Engineer: Which surface of the bacterial Holliday junction resolvase RuvC does this 64-residue minibinder cover?

The target sequence is: MTVAAIDPGSSSGVALFDQEGLWDVFLLKGDAPEQSQELHRYLREELAAGGWFSCAVVEIPQIYDRRKWKGDPNDLIKVAVTAGALAGTFFRRTGSIEFVKPATWKGSRPKEIDNEFTLSLLTPDELLRFERAKAPKSKRHNLIDAIGIGLWKLKRR

The starting binder is: NIFYILYYFFKNGDGSDDAIDALASYFLRKIFPDDDDADDPRTRRLWRSLRRHLRATYRFFRSI

Modelled complex:
């Protein structure tokens, strides 16, 4: 089963899994059209003409109550547009598109504990592929969250 | 699920100004269902922002 897992944000995490496990992980940068262009280009160049995912799994925002949202509502709108756009890049490249809320794949664990748990589930080879990914220290959690979504879909967590 | 609506909009949707305006209004109502203040300046700013992001992203999908 081949899975593409996406954690949308201002720097979206992407984790790609094949039959051997995690084989690539990276960040997308920019606004929704820039991230979509980068991902579209990656998928076209890195996947042969017959390249295919069994599923693309895209995280979506959990909070829909504006009164309870403590951040800028405009950031929530941007993340939501980005989620839909990155899902769109998999048109004709996947068997299914799934949208998942954070509570569904990680439950109620604090972010730091969940990130450490996710990394503990990787094989040595998968951990090396994560460690080779170029990301600022402040954005590594976006890669780990994308990996966690993929592990959840593969029933490894 | 509103995110499937976005997915289909970007790939095959109608990109007219009227369609984008309607989608932005619908999407705001689904994300922020407590809003009964269509005339609130903050809500109008969010609506314009969402419309702008939808249009820019839609244009990208037409270019490929």
């Amino acid at each position: 089963m081949t899975v593409a897992a996406i954690d949308p944000g201002s720097s979206s995490g992407v984790a790609l899994f094949d039959q051997e496990g995690l084989w690539d992980v990276f960040l997308l940068k920019g606004d929704a059209p820039e991230q979509s262009q980068e991902l579209h280009r990656y998928l076209r160049e890195e996947l042969a003409a017959g390249g295919w995912f069994s599923c693309a799994v895209v995280e979506i925002p959990q909070i829909y109550d504006r009164r309870k949202w403590k951040g800028d509502p405009n950031d929530l709108i941007k993340v939501a547009v980005t989620a839909g756009a990155l899902a769109g890049t998999f048109f004709r490249r996947t068997g299914s598109i799934e949208f998942v809320k954070p509570a569904t794949w990680k439950g109620s664990r604090p972010k730091e504990i969940d990130n450490e748990f996710t990394l503990s589930l990787l094989t040595p080879d998968e951990l090396l592929r994560f460690e080779r990914a170029k990301a600022p220290k402040s954005k590594r959690h976006n890669l780990i969250d994308a990996i966690g979504i993929g592990l959840w879909k593969l029933k490894r967590r | 699920n509103i995110f499937y609506i976005l997915y289909y909009f970007f790939k095959n949707g109608d990109g007219s100004d009227d369609a984008i305006d309607a989608l932005a209004s619908y999407f705001l109502r689904k994300i922020f269902p407590d809003d009964d203040d269509a005339d609130d300046p903050r809500t109008r700013r969010l609506w314009r922002s969402l419309r702008r992001h939808l249009r820019a992203t839609y244009r990208f999908f037409r270019s490929i």

Analyst: Its three helices cover a largely helical face, centred on the target's Pro73 to Thr89, with Arg66 and a strand carrying Ile97 and Phe99 at the margins. All structures and outcomes here are computational predictions, judged at the interface, rather than measurements.

Engineer: The first trial changes the binder's phenylalanine 32 to glutamine and alanine 56 to leucine. What happens?

Analyst: It ranks lower than the start, which remains the current lead. The binder's Phe32, in a loop, rests against the target's Arg66, Pro73 and Leu76, while glutamine keeps only Arg66. Position 56 just grazes the target either way, so lost nonpolar packing is the likelier cause.

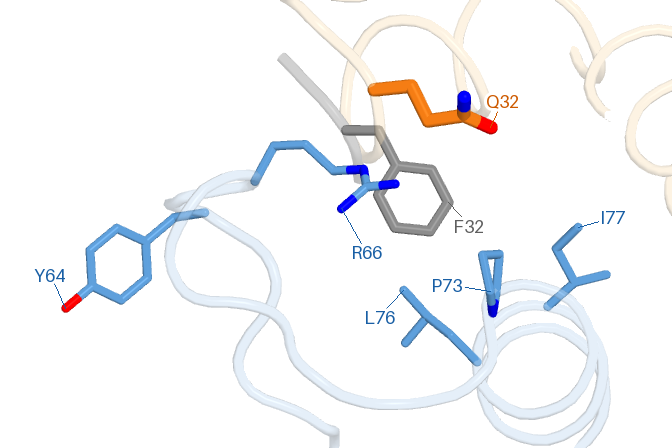
Phenylalanine 32 to glutamine near the target's Arg66, Pro73 and Leu76, with the old side chain gray, the new orange and the target blue. The close-ups each come from a single predicted structure, whose polar contacts are dashed; the discussion ignores those that don't recur across predictions.

Engineer: What about asparagine 1 to phenylalanine with isoleucine 64 to valine?

Analyst: The pair is predicted to be strongly deleterious, leaving no reliable binding arrangement. Before, the binder's Asn1 brushes the target's Phe99, and its Ile64 meets the target's His40. These terminal contacts don't explain the drop.

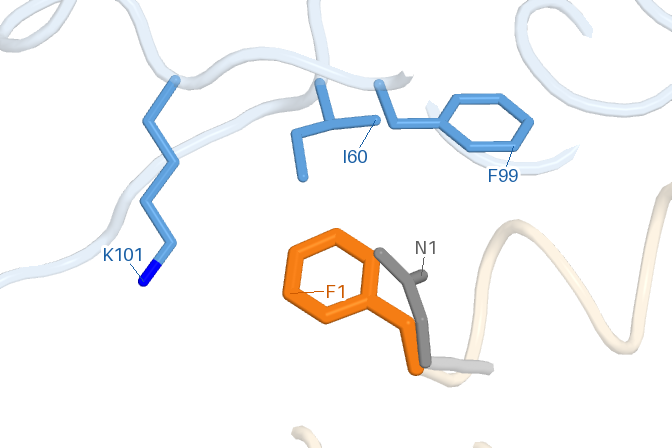
Asparagine 1 to phenylalanine near the target's Ile60, Phe99 and Lys101.

Engineer: And isoleucine 31 to leucine with phenylalanine 60 to tryptophan?

Analyst: This ranks higher and becomes the current lead. In the second helix, position 31 trades the target's Leu76 for Ile77 and Ala80. In the third, the larger ring keeps the target's Ser36 and Gln37 and reaches His40 in place of Pro33. Either could improve the fit.

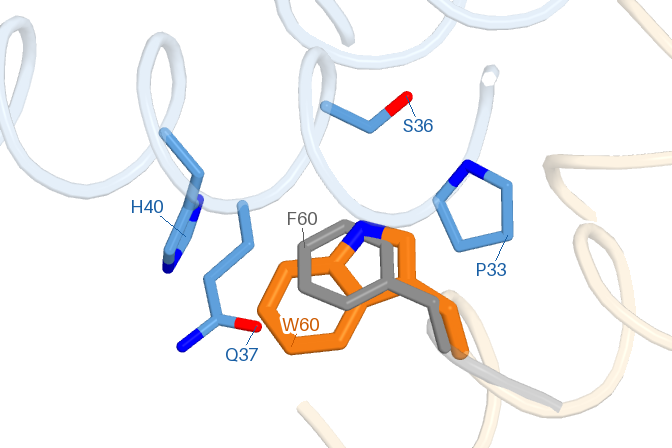
Phenylalanine 60 to tryptophan near the target's Pro33, Ser36, Gln37 and His40.

Engineer: Next, phenylalanine 32 to histidine and leucine 46 to isoleucine?

Analyst: The design is far less likely to bind, by the model, and has no dependable placement. Both original side chains cover the target's Pro73 and Ile77. A more polar ring or a differently branched chain may disturb that shared patch.

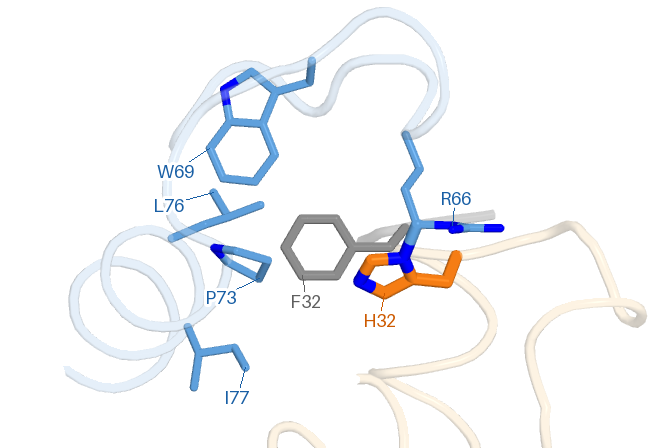
Phenylalanine 32 to histidine near the target's Arg66, Pro73, Leu76 and Ile77.

Engineer: How does histidine 53 to glutamine fare with isoleucine 64 to valine?

Analyst: It is predicted to be beneficial, and both replacements enter the current lead. The binder's Gln53 keeps the target's Lys78 and Val81, and its Val64 keeps His40. The gain may be indirect, as the binder's Leu28 and Phe32 pick up the target's Ile77 and Trp69, respectively. Valine's acceptance here casts suspicion on Phe1 in the second trial.

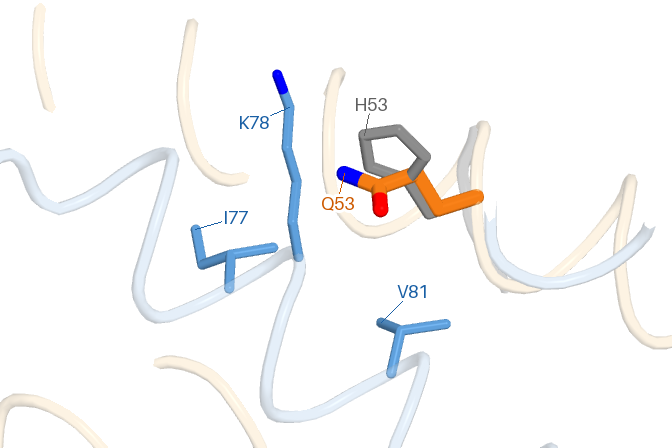
Histidine 53 to glutamine near the target's Ile77, Lys78 and Val81.

Engineer: What of lysine 11 to aspartate, phenylalanine 32 to tyrosine and valine 64 to leucine?

Analyst: That ranks far lower. Tyrosine hydrogen-bonds to the backbone of the target's Pro73 but gives up Trp69 and Ile77. Positions 11 and 64 keep the target's Phe91 and His40, though aspartate may suit an aromatic neighbour poorly. The new bond does not rescue the combination.

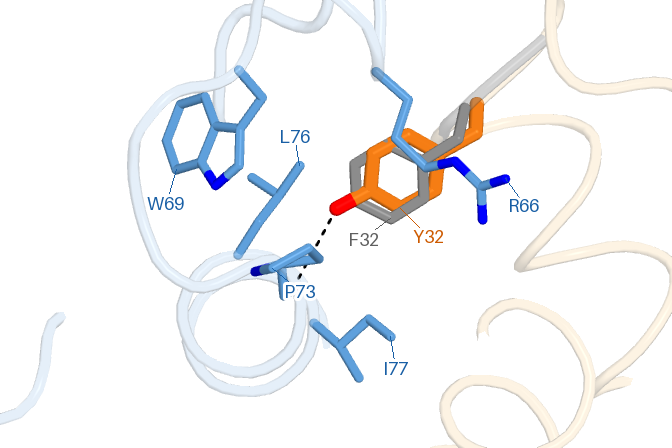
Phenylalanine 32 to tyrosine near the target's Trp69, Pro73 and Ile77.

Engineer: Suppose we change leucine 6 to methionine, lysine 11 to arginine and leucine 31 to lysine?

Analyst: The set is predicted to be deleterious. Methionine shifts from the target's Gly84 to Ala80 and Val81, and arginine stays on Phe91. The binder's Lys31 loses the target's Ile77 and Ala80, plausibly because a charge is unwelcome on that nonpolar surface.

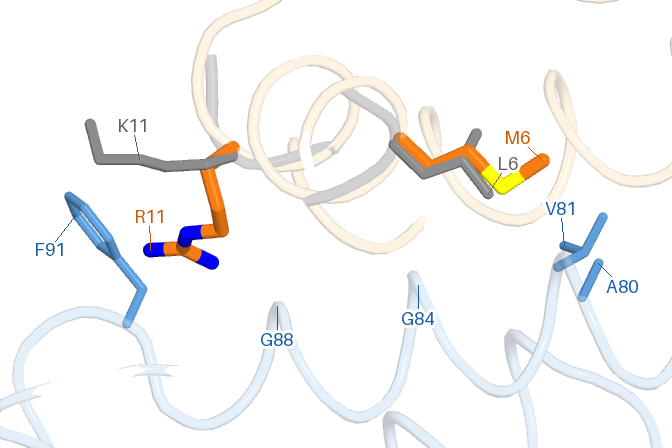
Leucine 6 to methionine and lysine 11 to arginine near the target's Ala80, Val81, Gly84 and Phe91.

Engineer: And tyrosine 4 to glutamate, proline 33 to leucine and leucine 46 to phenylalanine?

Analyst: The design ranks much lower, with no credible complex. The binder loses Tyr4, which hydrogen-bonds to the backbone of the target's Ile97, and a loop proline that skims the target's Ile63. Phenylalanine might also crowd the target's Pro73, Asn74 and Ile77, where leucine fits. The causes can't be separated.

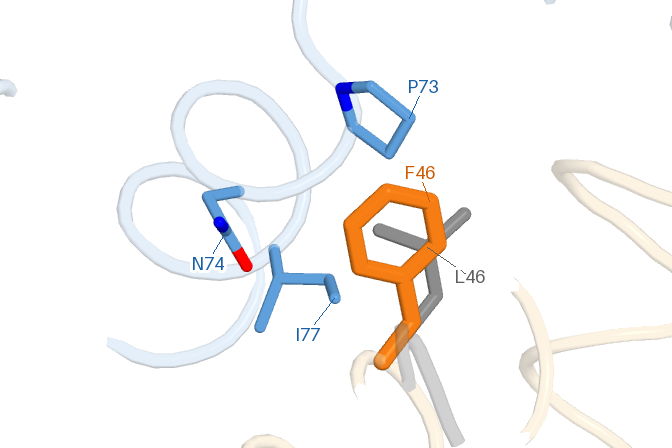
Leucine 46 to phenylalanine near the target's Pro73, Asn74 and Ile77.

Engineer: How about lysine 11 to methionine with phenylalanine 61 to leucine?

Analyst: Binding becomes much less likely, by the model. Methionine adds the target's Gly88 to Phe91, but leucine only skims the surface where the binder's Phe61 covers the target's Ala85, Gly88 and Thr89. Such small residues probably need a broad ring over them.

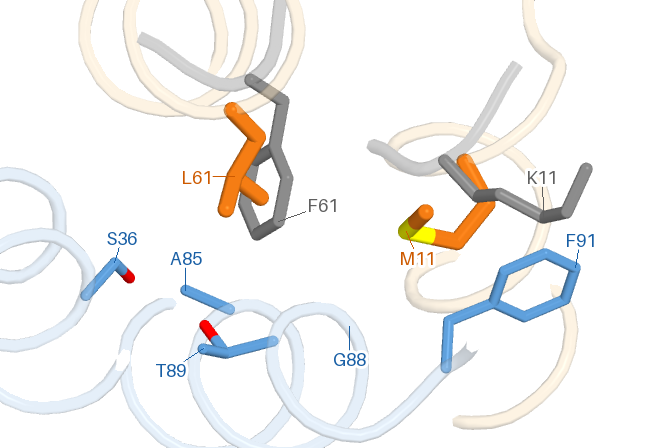
Phenylalanine 61 to leucine and lysine 11 to methionine near the target's Ala85, Gly88, Thr89 and Phe91.

Engineer: What follows from lysine 11 to valine, aspartate 34 to glutamate and arginine 42 to glutamate?

Analyst: These are predicted to be beneficial, and all join the current lead. Valine, like methionine, adds the target's Gly88 to Phe91. The binder's Asp34 sits near the like-charged target Asp65; the longer glutamate packs against it, perhaps holding its charge farther away. Position 42 turns negative and now lightly touches the target's positive Arg66, which also hydrogen-bonds to the binder's Thr43. No single replacement can be credited.

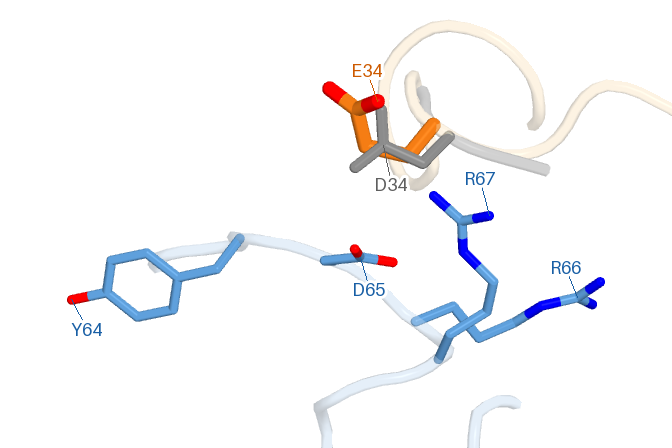
Aspartate 34 to glutamate near the target's Asp65, Arg66 and Arg67.

Engineer: Then tyrosine 4 to isoleucine and serine 49 to histidine?

Analyst: It ranks lower. Isoleucine keeps the target's Phe99 but loses both the packing and the backbone hydrogen bond at Ile97. Histidine leans on the target's Asn74 and Ile77 without serine's hydrogen bond to Asn74. Either loss could matter.

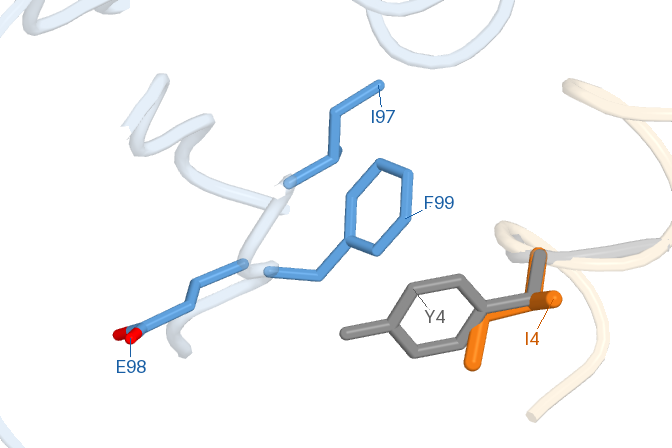
Tyrosine 4 to isoleucine near the target's Ile97, Glu98 and Phe99.

Engineer: And serine 16 to threonine with arginine 62 to alanine?

Analyst: They are predicted to be neutral, so the current lead stays. Neither position holds a lasting contact with the target, before or after.

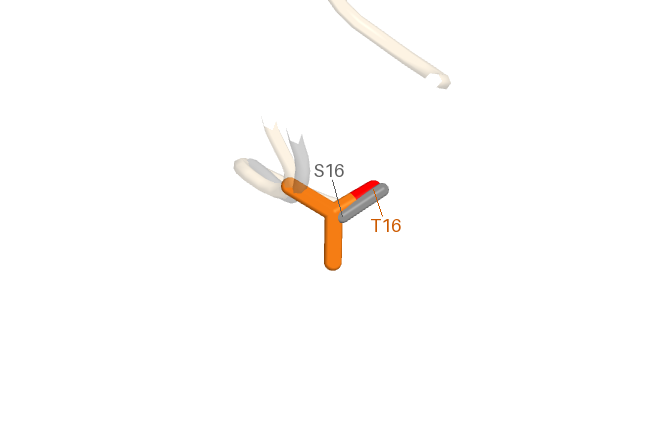
Serine 16 to threonine, with no target residue close enough to draw.

Engineer: What about tyrosine 4 to arginine and phenylalanine 10 to tyrosine?

Analyst: This design is less likely to bind, by the model. Arginine keeps the hydrogen bond to the target's Ile97 and the contact with Phe99, but no longer packs against Ile97. The binder's Tyr10 stays over the target's Gly84 and Ala85, exchanging packing on Val81 for a backbone hydrogen bond. Polar bonds seem a poor substitute for nonpolar fit here.

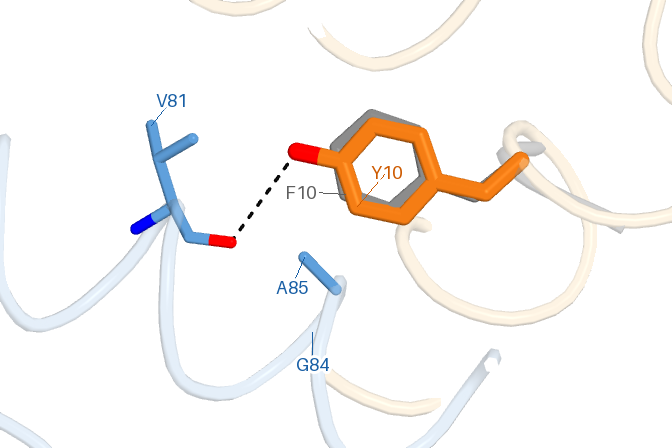
Phenylalanine 10 to tyrosine near the target's Val81, Gly84 and Ala85.

Engineer: And serine 16 to threonine with arginine 59 to glutamate?

Analyst: It ranks about level, and neither is kept. Both positions stay clear of the target, which probably explains why even a charge reversal matters little.

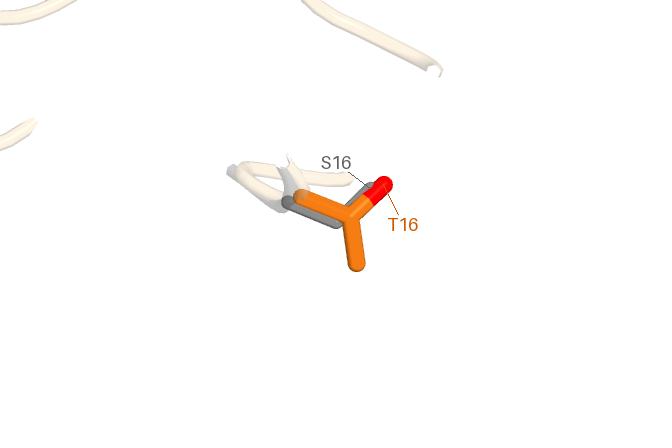
Serine 16 to threonine, too far from the target for any of its residues to appear.

Engineer: How do phenylalanine 27 to tyrosine, phenylalanine 32 to tyrosine and leucine 46 to glutamine do?

Analyst: Together they are predicted to be strongly deleterious. The binder's Tyr27 keeps the target's Ala80, but its Tyr32 loses the target's Pro73 and Ile77. Glutamine retains only Ile77, where leucine also meets Arg66, Pro73 and Asn74. Added polarity appears to loosen this cluster.

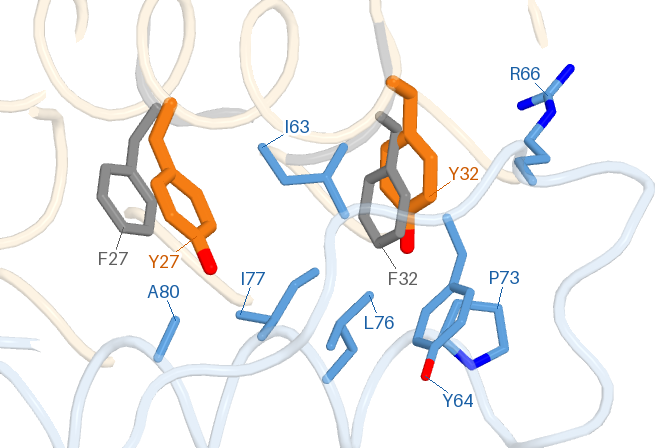
Phenylalanine 32 to tyrosine and phenylalanine 27 to tyrosine near the target's Pro73, Leu76, Ile77 and Ala80.

Engineer: What about asparagine 1 to leucine with tyrosine 7 to serine?

Analyst: The result ranks far lower. Position 1 loses only faint contacts. The binder's Tyr7 spans the target's Ala87, Gly88 and Ile97, while serine meets just Gly84 and Ala87. Losing that bridge from helix to strand is the likelier cause.

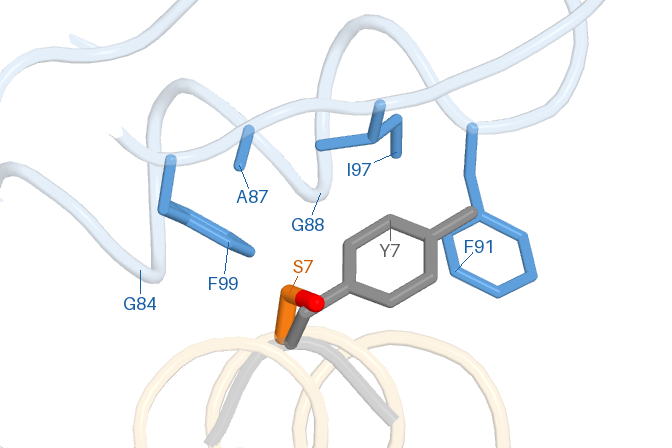
Tyrosine 7 to serine near the target's Gly84, Ala87, Gly88 and Ile97.

Engineer: And serine 49 to valine with leucine 50 to valine?

Analyst: This is predicted to be deleterious. The binder's Val49 cannot make serine's hydrogen bond to the target's Asn74, while its Val50 still meets the target's Ile77. Valine also tends to weaken helices, which may contribute.

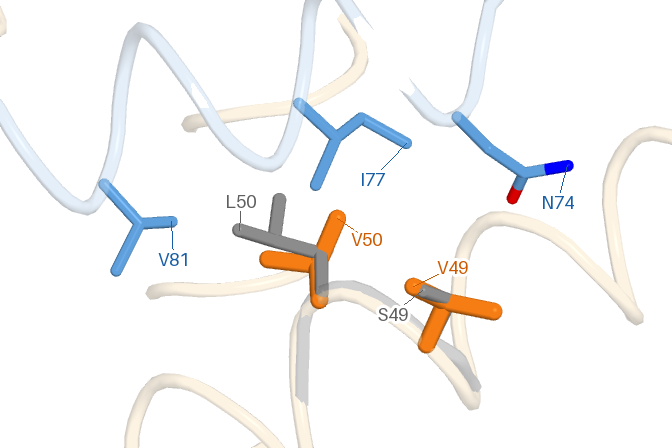
Leucine 50 to valine and serine 49 to valine near the target's Asn74, Ile77 and Val81.

Engineer: Which design comes out best overall?

Analyst: The lead from the tenth trial ranks far higher than the start, with a confidently predicted interface. It carries Val11, Leu31, Glu34, Glu42, Gln53, Trp60 and Val64.

Its sequence is: NIFYILYYFFVNGDGSDDAIDALASYFLRKLFPEDDDADDPETRRLWRSLRRQLRATYRWFRSV

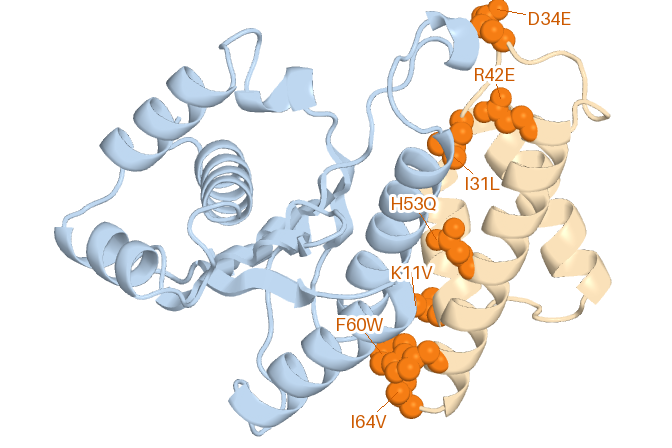
The final complex, with the target pale blue, the binder pale orange and side chains that differ from the start as orange spheres.

Engineer: So what does this target want from a binder?

Analyst: The predictions favor broad nonpolar coverage, though the replacements come in groups, so individual preferences are inferred. The binder's aromatic Phe3, Tyr7, Phe10 and Phe61 cover the target's small residues from Ala80 to Thr89. Its Leu31, Phe32, Leu46 and Leu50 surround the target's Ile77, and its Trp60 reaches the target's His40.

At the edges, the predictions favor the binder's Tyr4 packing and hydrogen-bonding at the target's Ile97, its Ser49 bonding to the target's Asn74, and acidic residues near the target's Arg66, where the binder's Asp35 and Asp40 form salt bridges. They disfavor shrinking the binder's rings at 4, 7 and 61, or adding polarity at 10, 31, 32 and 46, even when that brings a new hydrogen bond.